Biochemist: What is the target?

Structural biologist: A bacterial HigA family addiction module antidote protein. The site is mostly helical, with adjoining loops, and mixes hydrophobic and charged side chains.

Biochemist: The target sequence is MDDPITPGEVLLEEYLKPMGVSQNAMARAIGVAPGVINEIVCDRRSITLVLSIRFGAFFGQSDDFWHGLQVECDFRKLAREKKRLTDSIRPASTLGRIKDTS

The starting binder, a nanobody, is QVKLQESGGGLVQPGESLTLSCAVSVRLDDLVYVGWYRQAPGKQREMVASIVARRFLMYLDSVKGRFTVSRDNTKNTVKLQMNSLKPEDTAIYYCNAEYIYNGQLSGYWGQGTQVTVSS

Computed backbone of the complex, before any changes:
Amino acid sequence: MDDPITPGEVLLEEYLKPMGVSQNAMARAIGVAPGVINEIVCDRRSITLVLSIRFGAFFGQSDDFWHGLQVECDFRKLAREKKRLTDSIRPASTLGRIKDTS
Amino acid sequence: QVKLQESGGGLVQPGESLTLSCAVSVRLDDLVYVGWYRQAPGKQREMVASIVARRFLMYLDSVKGRFTVSRDNTKNTVKLQMNSLKPEDTAIYYCNAEYIYNGQLSGYWGQGTQVTVSS
């Protein structure tokens, strides 16, 4: 199984390169610091909702398009570690049940 | 111009299945994005299932495990297989695609197909 596709890989290979838009040109166009787009492309920075809104305006897409990709990729990366993250966590139902008596 | 035409909607009972098709006027491999959206009366349009960059599948949480989006290159259509349908799935379903031509990204929508699941 190949490594999961990252949002930065999608951004660079499927959008920026085919559109002929450099990473620096995009950064200037959306008003972010130099290198922010490169950090996303290199998977060193996550696409926050704020960045997703800026990306959506730049590409003419919904505000949450890129954040949705980021969230889904984050879940896929964490699926391999889910057991480690949750092994010691007991469901609330095992701590005693509080019935709704409203 | 990219043209999208949905088909396959209809009236079904809860638990039944439907397959929606979206016929596309350009090669499917040339789309950077294709997806299915739905809009129920009085609600905002929401993404249901999509294929990003020809290979990244995304689904609305409430349809995961029940719906499958796929490409049929033989018929040049994008399909949405909808299993275990519920009254809450009742909506107009729209095909949406993004296409890059001469460096320009453009989005396109179909006219929609009605899916009704009896309550």
């Amino acid at each position: 199984m190949d490594d999961p596709i990252t949002p930065g890989e999608v951004l660079l290979e499927e959008y920026l390169k085919p559109m002929g838009v450099s990473q620096n040109a995009m950064a200037r166009a959306i008003g972010v610091a130099p290198g922010v787009i490169n950090e996303i492309v290199c998977d060193r920075r996550s696409i926050t909702l704020v960045l997703s809104i800026r990306f959506g305006a730049f590409f003419g897409q919904s505000d949450d398009f890129w954040h949705g990709l980021q969230v889904e990729c984050d879940f896929r990366k964490l699926a391999r570690e889910k057991k480690r993250l949750t092994d010691s966590i007991r469901p609330a139902s095992t701590l005693g049940r509080i019935k709704d008596t409203s | 111009q990219v043209k999208l035409q949905e088909s396959g909607g209809g009236l079904v009972q809860p638990g039944e299945s439907l397959t929606l098709s979206c016929a596309v006027s350009v090669r499917l491999d040339d789309l950077v994005y294709v997806g299915w959206y739905r809009q129920a009366p009085g609600k905002q349009r929401e993404m249901v299932a999509s294929i990003v960059a020809r290979r990244f599948l995304m689904y609305l949480d409430s349809v995961k495990g029940r719906f499958t989006v796929s490409r049929d290159n033989t018929k040049n259509t994008v399909k949405l297989q909808m299993n275990s349908l519920k009254p809450e799935d009742t909506a107009i379903y729209y095909c949406n695609a993004e296409y890059i031509y001469n460096g320009q990204l453009s989005g396109y929508w179909g006219q929609g197909t009605q899916v009704t699941v009896s309550s």

Structural biologist: We number each chain sequentially, without an antibody scheme. All structures and binding outcomes here come from computation, not measurement. Each mutant is compared with the template, the best design so far.

Biochemist: In the model, do the binder mutations V32→E, A53→P and G103→A together tighten or loosen the complex?

Structural biologist: They loosen it greatly, leaving no reliable pose. V32 in CDR1 lies against target Y15, A53 in CDR2 against target E14, and G103 in CDR3 grazes target P18 and M19. A new acid near E14 or a stiffened loop could be responsible.

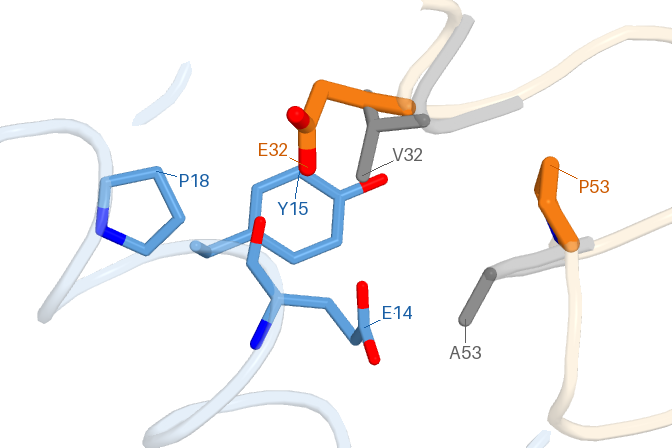
V32→E and A53→P overlaid on the template pose near target E14, Y15 and P18, with old side chains gray, new ones orange and target residues blue. In every panel, a dashed line is a polar contact in that particular model; a bond that most other predictions lack is treated as absent in the text.

Biochemist: What happens to binding with L105→P?

Structural biologist: It is predicted to deteriorate sharply. This CDR3 leucine nestles against target Y15, M19 and F59, and the mutant finds no convincing placement. Proline probably cannot reach across that hydrophobic patch, and it restricts the backbone.

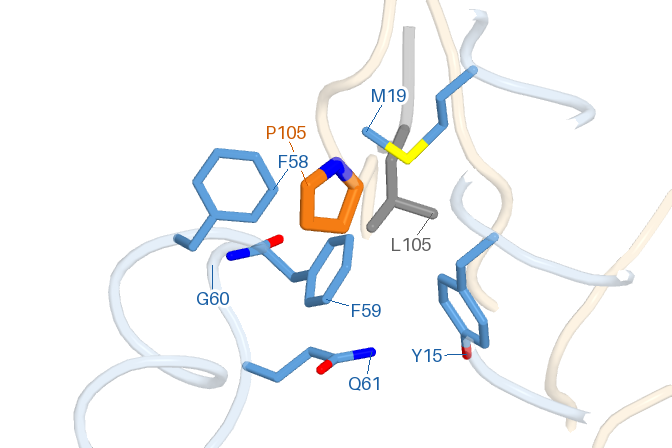
L105→P overlaid on the template pose near target Y15, M19 and F59.

Biochemist: Would V32→T, R55→I and F56→N make the binder worse or better?

Structural biologist: Much worse, by prediction, with no dependable pose. In CDR2, R55 touches target I5, while F56 spans I5, L69, E72 and R76. Trading that broad ring for a small amide is a plausible cause, though the mutations are not separated.

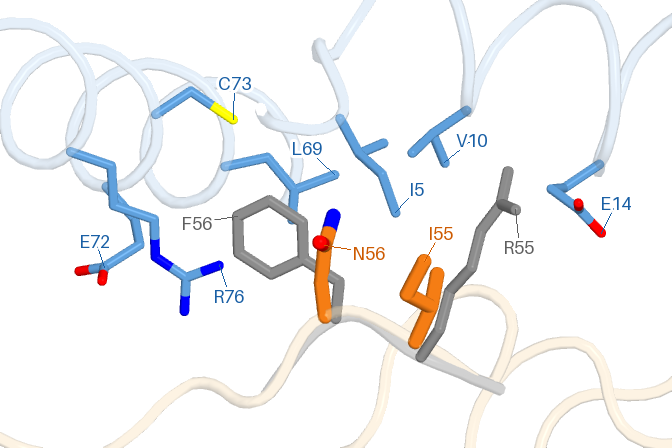
F56→N and R55→I overlaid on the template pose near target I5, L69, E72 and R76.

Biochemist: How do Y33→I, F56→Q and I100→E affect the bound state?

Structural biologist: The modelled state is severely destabilised, and its geometry uncertain. Y33 in CDR1 rests on target F65, and I100 in CDR3 on target P18 and M19. Making both 56 and 100 polar presumably suits their greasy partners poorly.

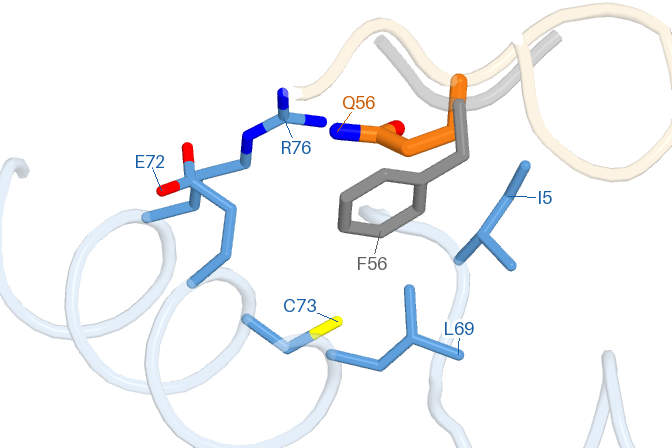
F56→Q overlaid on the template pose near target I5, L69 and R76.

Biochemist: Rank V32→A with R54→Q against the template.

Structural biologist: The template is predicted to bind far more strongly. R54 in CDR2 forms a salt bridge with target E14, which neutral glutamine cannot, and alanine offers target Y15 less surface than valine. Either loss might explain why no clear pose emerges.

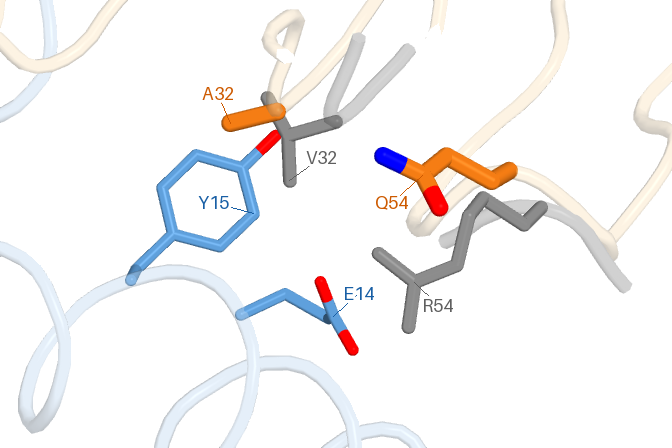
V32→A and R54→Q near target E14 and Y15.

Biochemist: If I introduce M58→D, does binding go down?

Structural biologist: Yes, predicted binding drops steeply, and the pose becomes unreliable. This CDR2 methionine covers target G68 and L69. Aspartate probably puts a short, charged group on a nonpolar surface, close to the target's acidic E72.

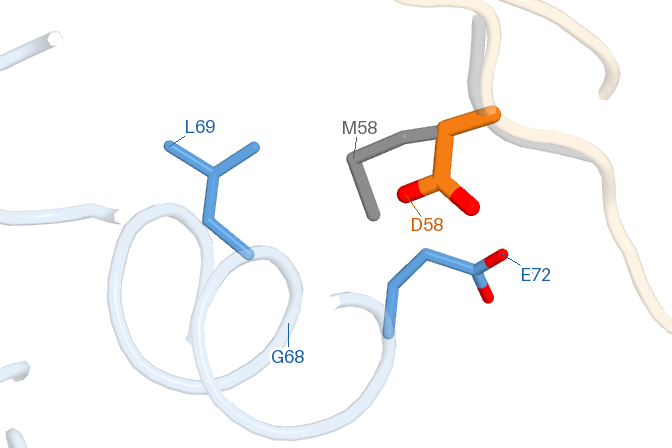
M58→D overlaid on the template pose near target G68, L69 and E72.

Biochemist: Does E98→S tighten or loosen the complex?

Structural biologist: It loosens the modelled complex drastically. E98 in CDR3 hydrogen-bonds to target Y15 and Q61, and also leans on Q61. Serine is probably too short to span them, and no trustworthy pose remains.

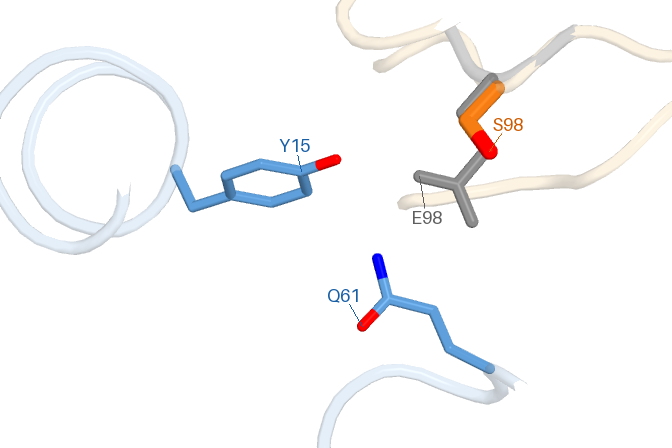
E98→S overlaid on the template pose near target Y15 and Q61.

Biochemist: What happens with L105→S?

Structural biologist: Computed binding deteriorates badly, again without a settled pose. Serine would leave target Y15, M19 and F59 largely uncovered. It lacks proline's rigidity, so the shared problem is probably lost hydrophobic bulk.

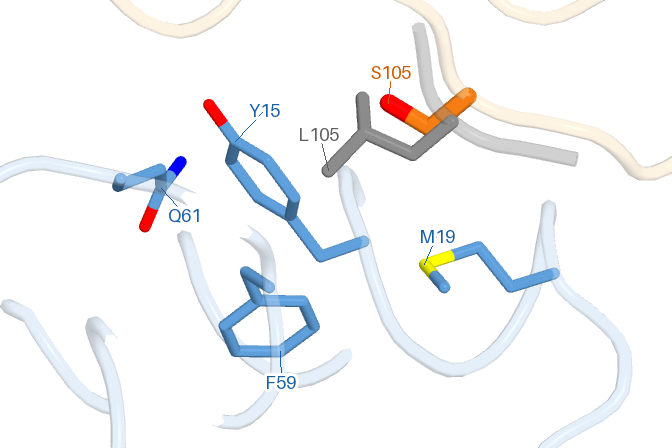
L105→S overlaid on the template pose near target Y15, M19 and F59.

Biochemist: Would L105→F be worse or better?

Structural biologist: Better, in the prediction, and this mutant becomes the template. Phenylalanine keeps leucine's partners, target Y15, M19 and F59, although binder V52 slips off target F65. The larger ring probably fills this aromatic-rich patch more fully.

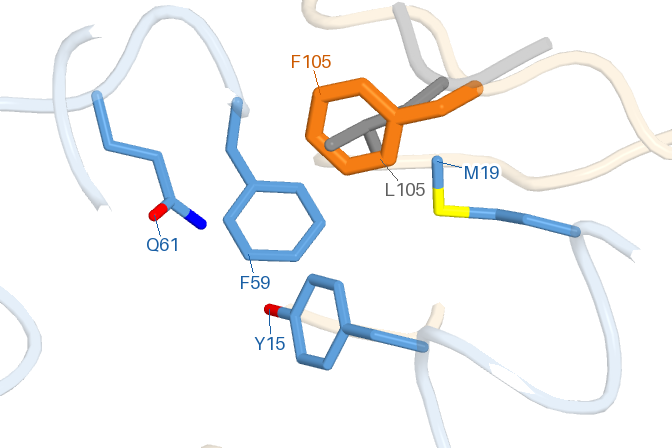
L105→F near target Y15, M19 and F59.

Biochemist: What do R54→F and F56→I do to the bound state?

Structural biologist: They strongly destabilise it in the model, leaving no credible placement. Phenylalanine cannot form R54's salt bridge to target E14. Isoleucine, branched near the backbone, may also fit poorly where F56 meets target I5, L69, E72, C73 and R76.

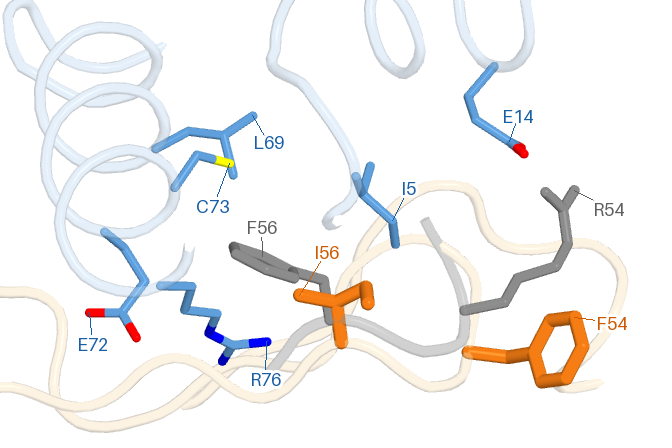
F56→I and R54→F overlaid on the template pose near target I5, E14, L69 and R76.

Biochemist: Which binds more strongly, the template or a mutant with V32→T and Y33→N?

Structural biologist: The template, by a wide computed margin. T32 keeps target Y15 but loses E14, and N33 still touches target F65, which V52 regains. Binder F56 and framework K64 both let go of target E72, the latter breaking a salt bridge. These modest shifts do not clearly explain so large a drop.

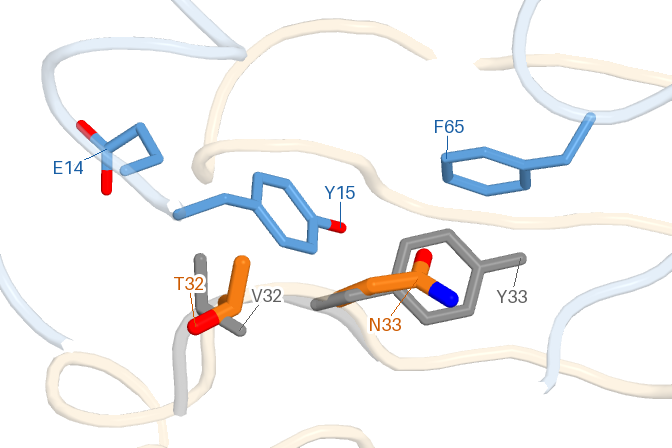
V32→T and Y33→N near target E14, Y15 and F65.

Biochemist: If I introduce G103→Y, does binding go down?

Structural biologist: Yes, it falls heavily in the prediction. Where glycine only brushes target P18 and M19, tyrosine presses on M19 and G20. V52 regains target F65, but F105 loses target F59, suggesting that a side chain here disturbs the seating of CDR3.

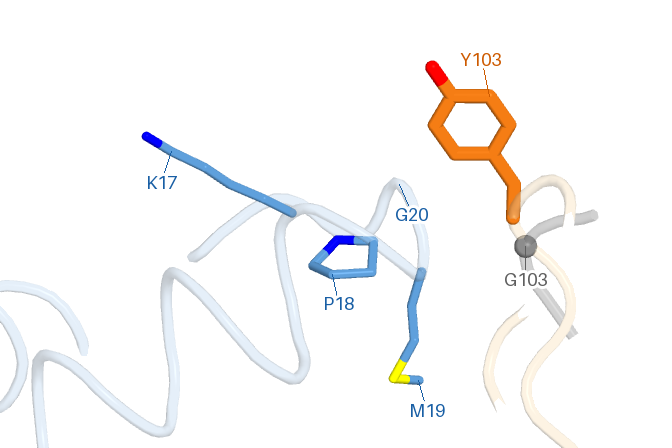
G103→Y near target P18, M19 and G20.

Biochemist: Do Y33→S, M58→F and I100→F tighten or loosen things?

Structural biologist: They loosen the computed complex greatly, and no firm pose survives. Serine offers target F65 little, while the new rings may crowd target G68 and L69 at position 58, or P18 and M19 at position 100. The blame cannot be divided.

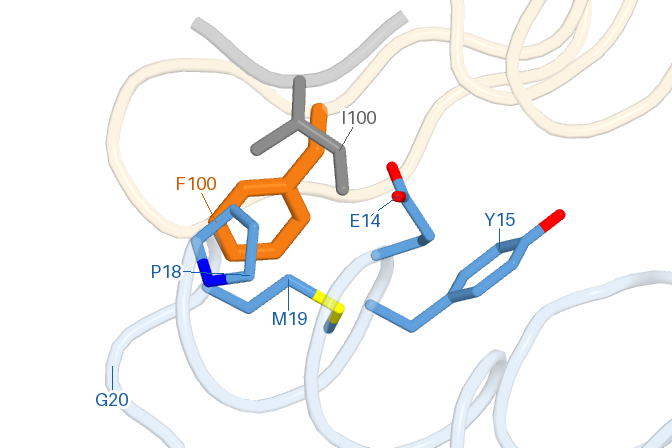
I100→F overlaid on the template pose near target Y15, P18 and M19.

Biochemist: What happens to binding with G103→V?

Structural biologist: It is expected to deteriorate sharply, with no reliable pose beside target P18 and M19. Since valine and tyrosine both fare badly, the loop may need glycine's small size or backbone freedom.

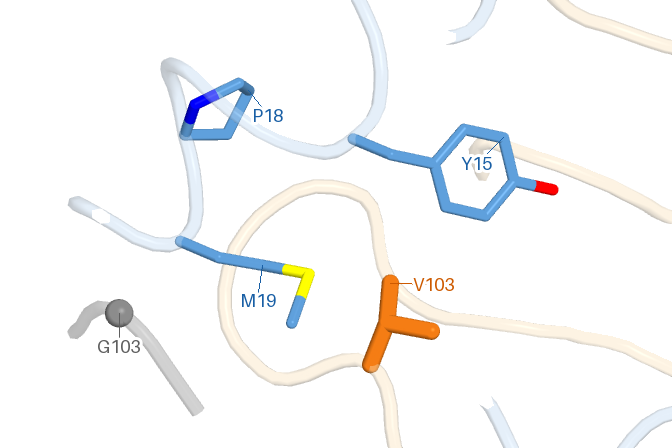
G103→V overlaid on the template pose near target P18 and M19.

Biochemist: Would Y33→Q make it worse or better?

Structural biologist: Neither; predicted binding is about level, so the template stays. Glutamine still meets target F65, joined by binder V52 and M58. That may offset losing R55's salt bridge to target E9 and L57's backbone hydrogen bond to target R76. The ring at 33 seems dispensable.

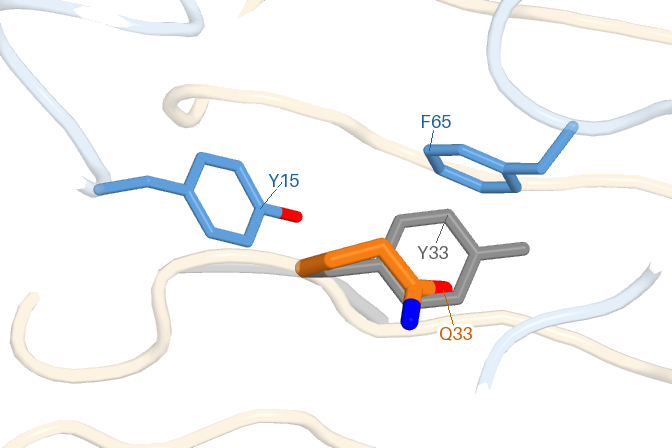
Y33→Q near target Y15 and F65.

Biochemist: How do F56→L and G107→Q affect the bound state?

Structural biologist: The modelled state is stabilised, and both mutations enter the template. Leucine keeps target L69 and R76 but gives up I5, E72 and C73, and K64 loses its salt bridge to E72. In CDR3, where glycine has no lasting contact, Q107 hydrogen-bonds to the backbone of target G60. That bond may drive the gain, but neither mutation is tested alone.

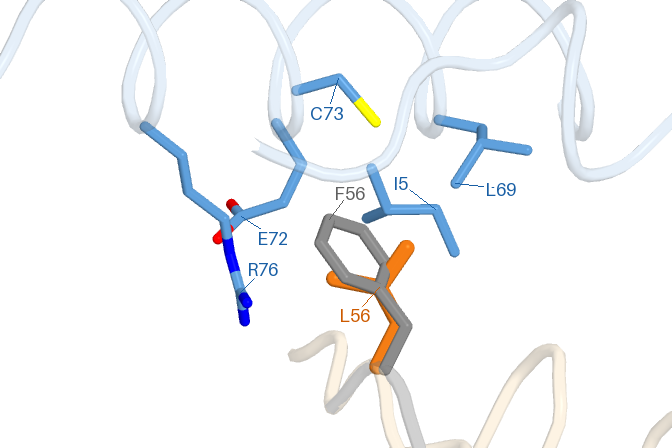
F56→L near target I5, L69, E72, C73 and R76.

Biochemist: Rank A53→F with L57→V against the template.

Structural biologist: The template appears far stronger in the model. F53 sits on target E14 as alanine does, and V57 in CDR2, like leucine, only skims target E72 and R76. Binder M58 trades target G68 for F65. Loop strain is possible, but the contacts leave the drop unexplained.

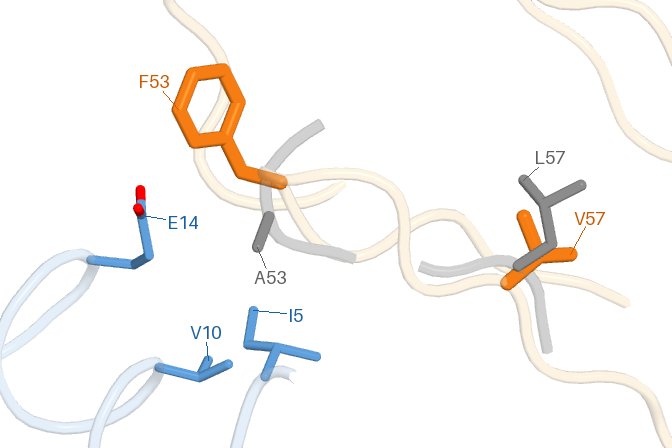
A53→F and L57→V near target I5, V10 and E14.

Biochemist: If I introduce Y33→Q, M58→I and N102→E, does binding go down?

Structural biologist: No, predicted binding goes up, and the whole set is kept. Q33 stays on target F65, while I58 adds F65 to methionine's partners G68 and L69. V52 gains F65 and L69, and R55 makes a backbone hydrogen bond to target R76. Position 102 in CDR3 has no stable contact before or after. Closer hydrophobic packing is a plausible reason, though no single mutation can take the credit.

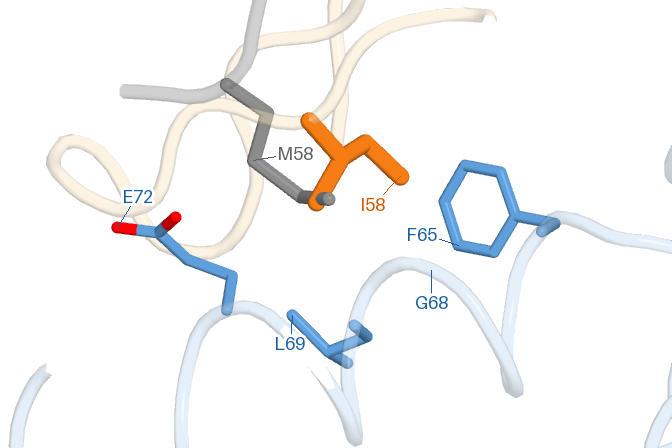
M58→I near target F65, G68 and L69.

Biochemist: Which design is best overall?

Structural biologist: That one, carrying Y33→Q, F56→L, M58→I, N102→E, L105→F and G107→Q. It is predicted to bind far better than the start, with a confidently modelled interface.

Its sequence is QVKLQESGGGLVQPGESLTLSCAVSVRLDDLVQVGWYRQAPGKQREMVASIVARRLLIYLDSVKGRFTVSRDNTKNTVKLQMNSLKPEDTAIYYCNAEYIYEGQFSQYWGQGTQVTVSS

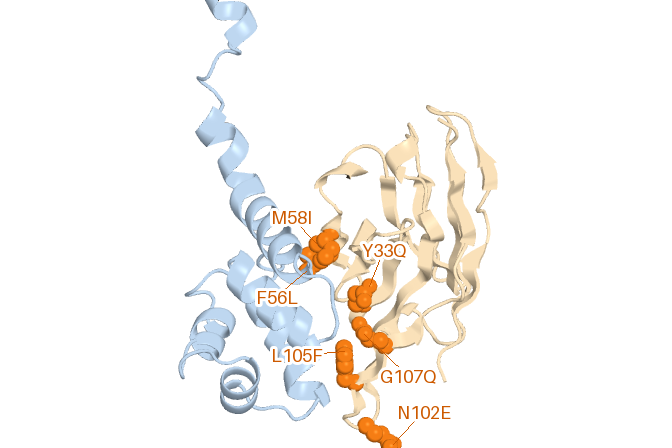
The final complex, with the target pale blue, the binder pale orange and side chains that differ from the start as orange spheres.

Biochemist: So what does this target want from a binder?

Structural biologist: The predictions favor covering two hydrophobic patches. Target Y15, P18, M19 and F59 take binder I100 and a large hydrophobe at 105, where phenylalanine beats leucine. Target I5, F65, G68, L69 and C73 take aliphatic side chains at binder 52, 56 and 58, with glutamine tolerated at 33.

Around these, they favor polar links from binder to target: E98 to Y15 and Q61, R54 to E14, Q107 to the G60 backbone, and framework Y37 to the S62 backbone. They argue against serine or proline at 105, aspartate at 58, serine at 98, and valine or tyrosine in place of G103. Keeping V32, A53 and R54, and avoiding polar residues at 56 and 100, also looks prudent, although that evidence comes only from combined mutations.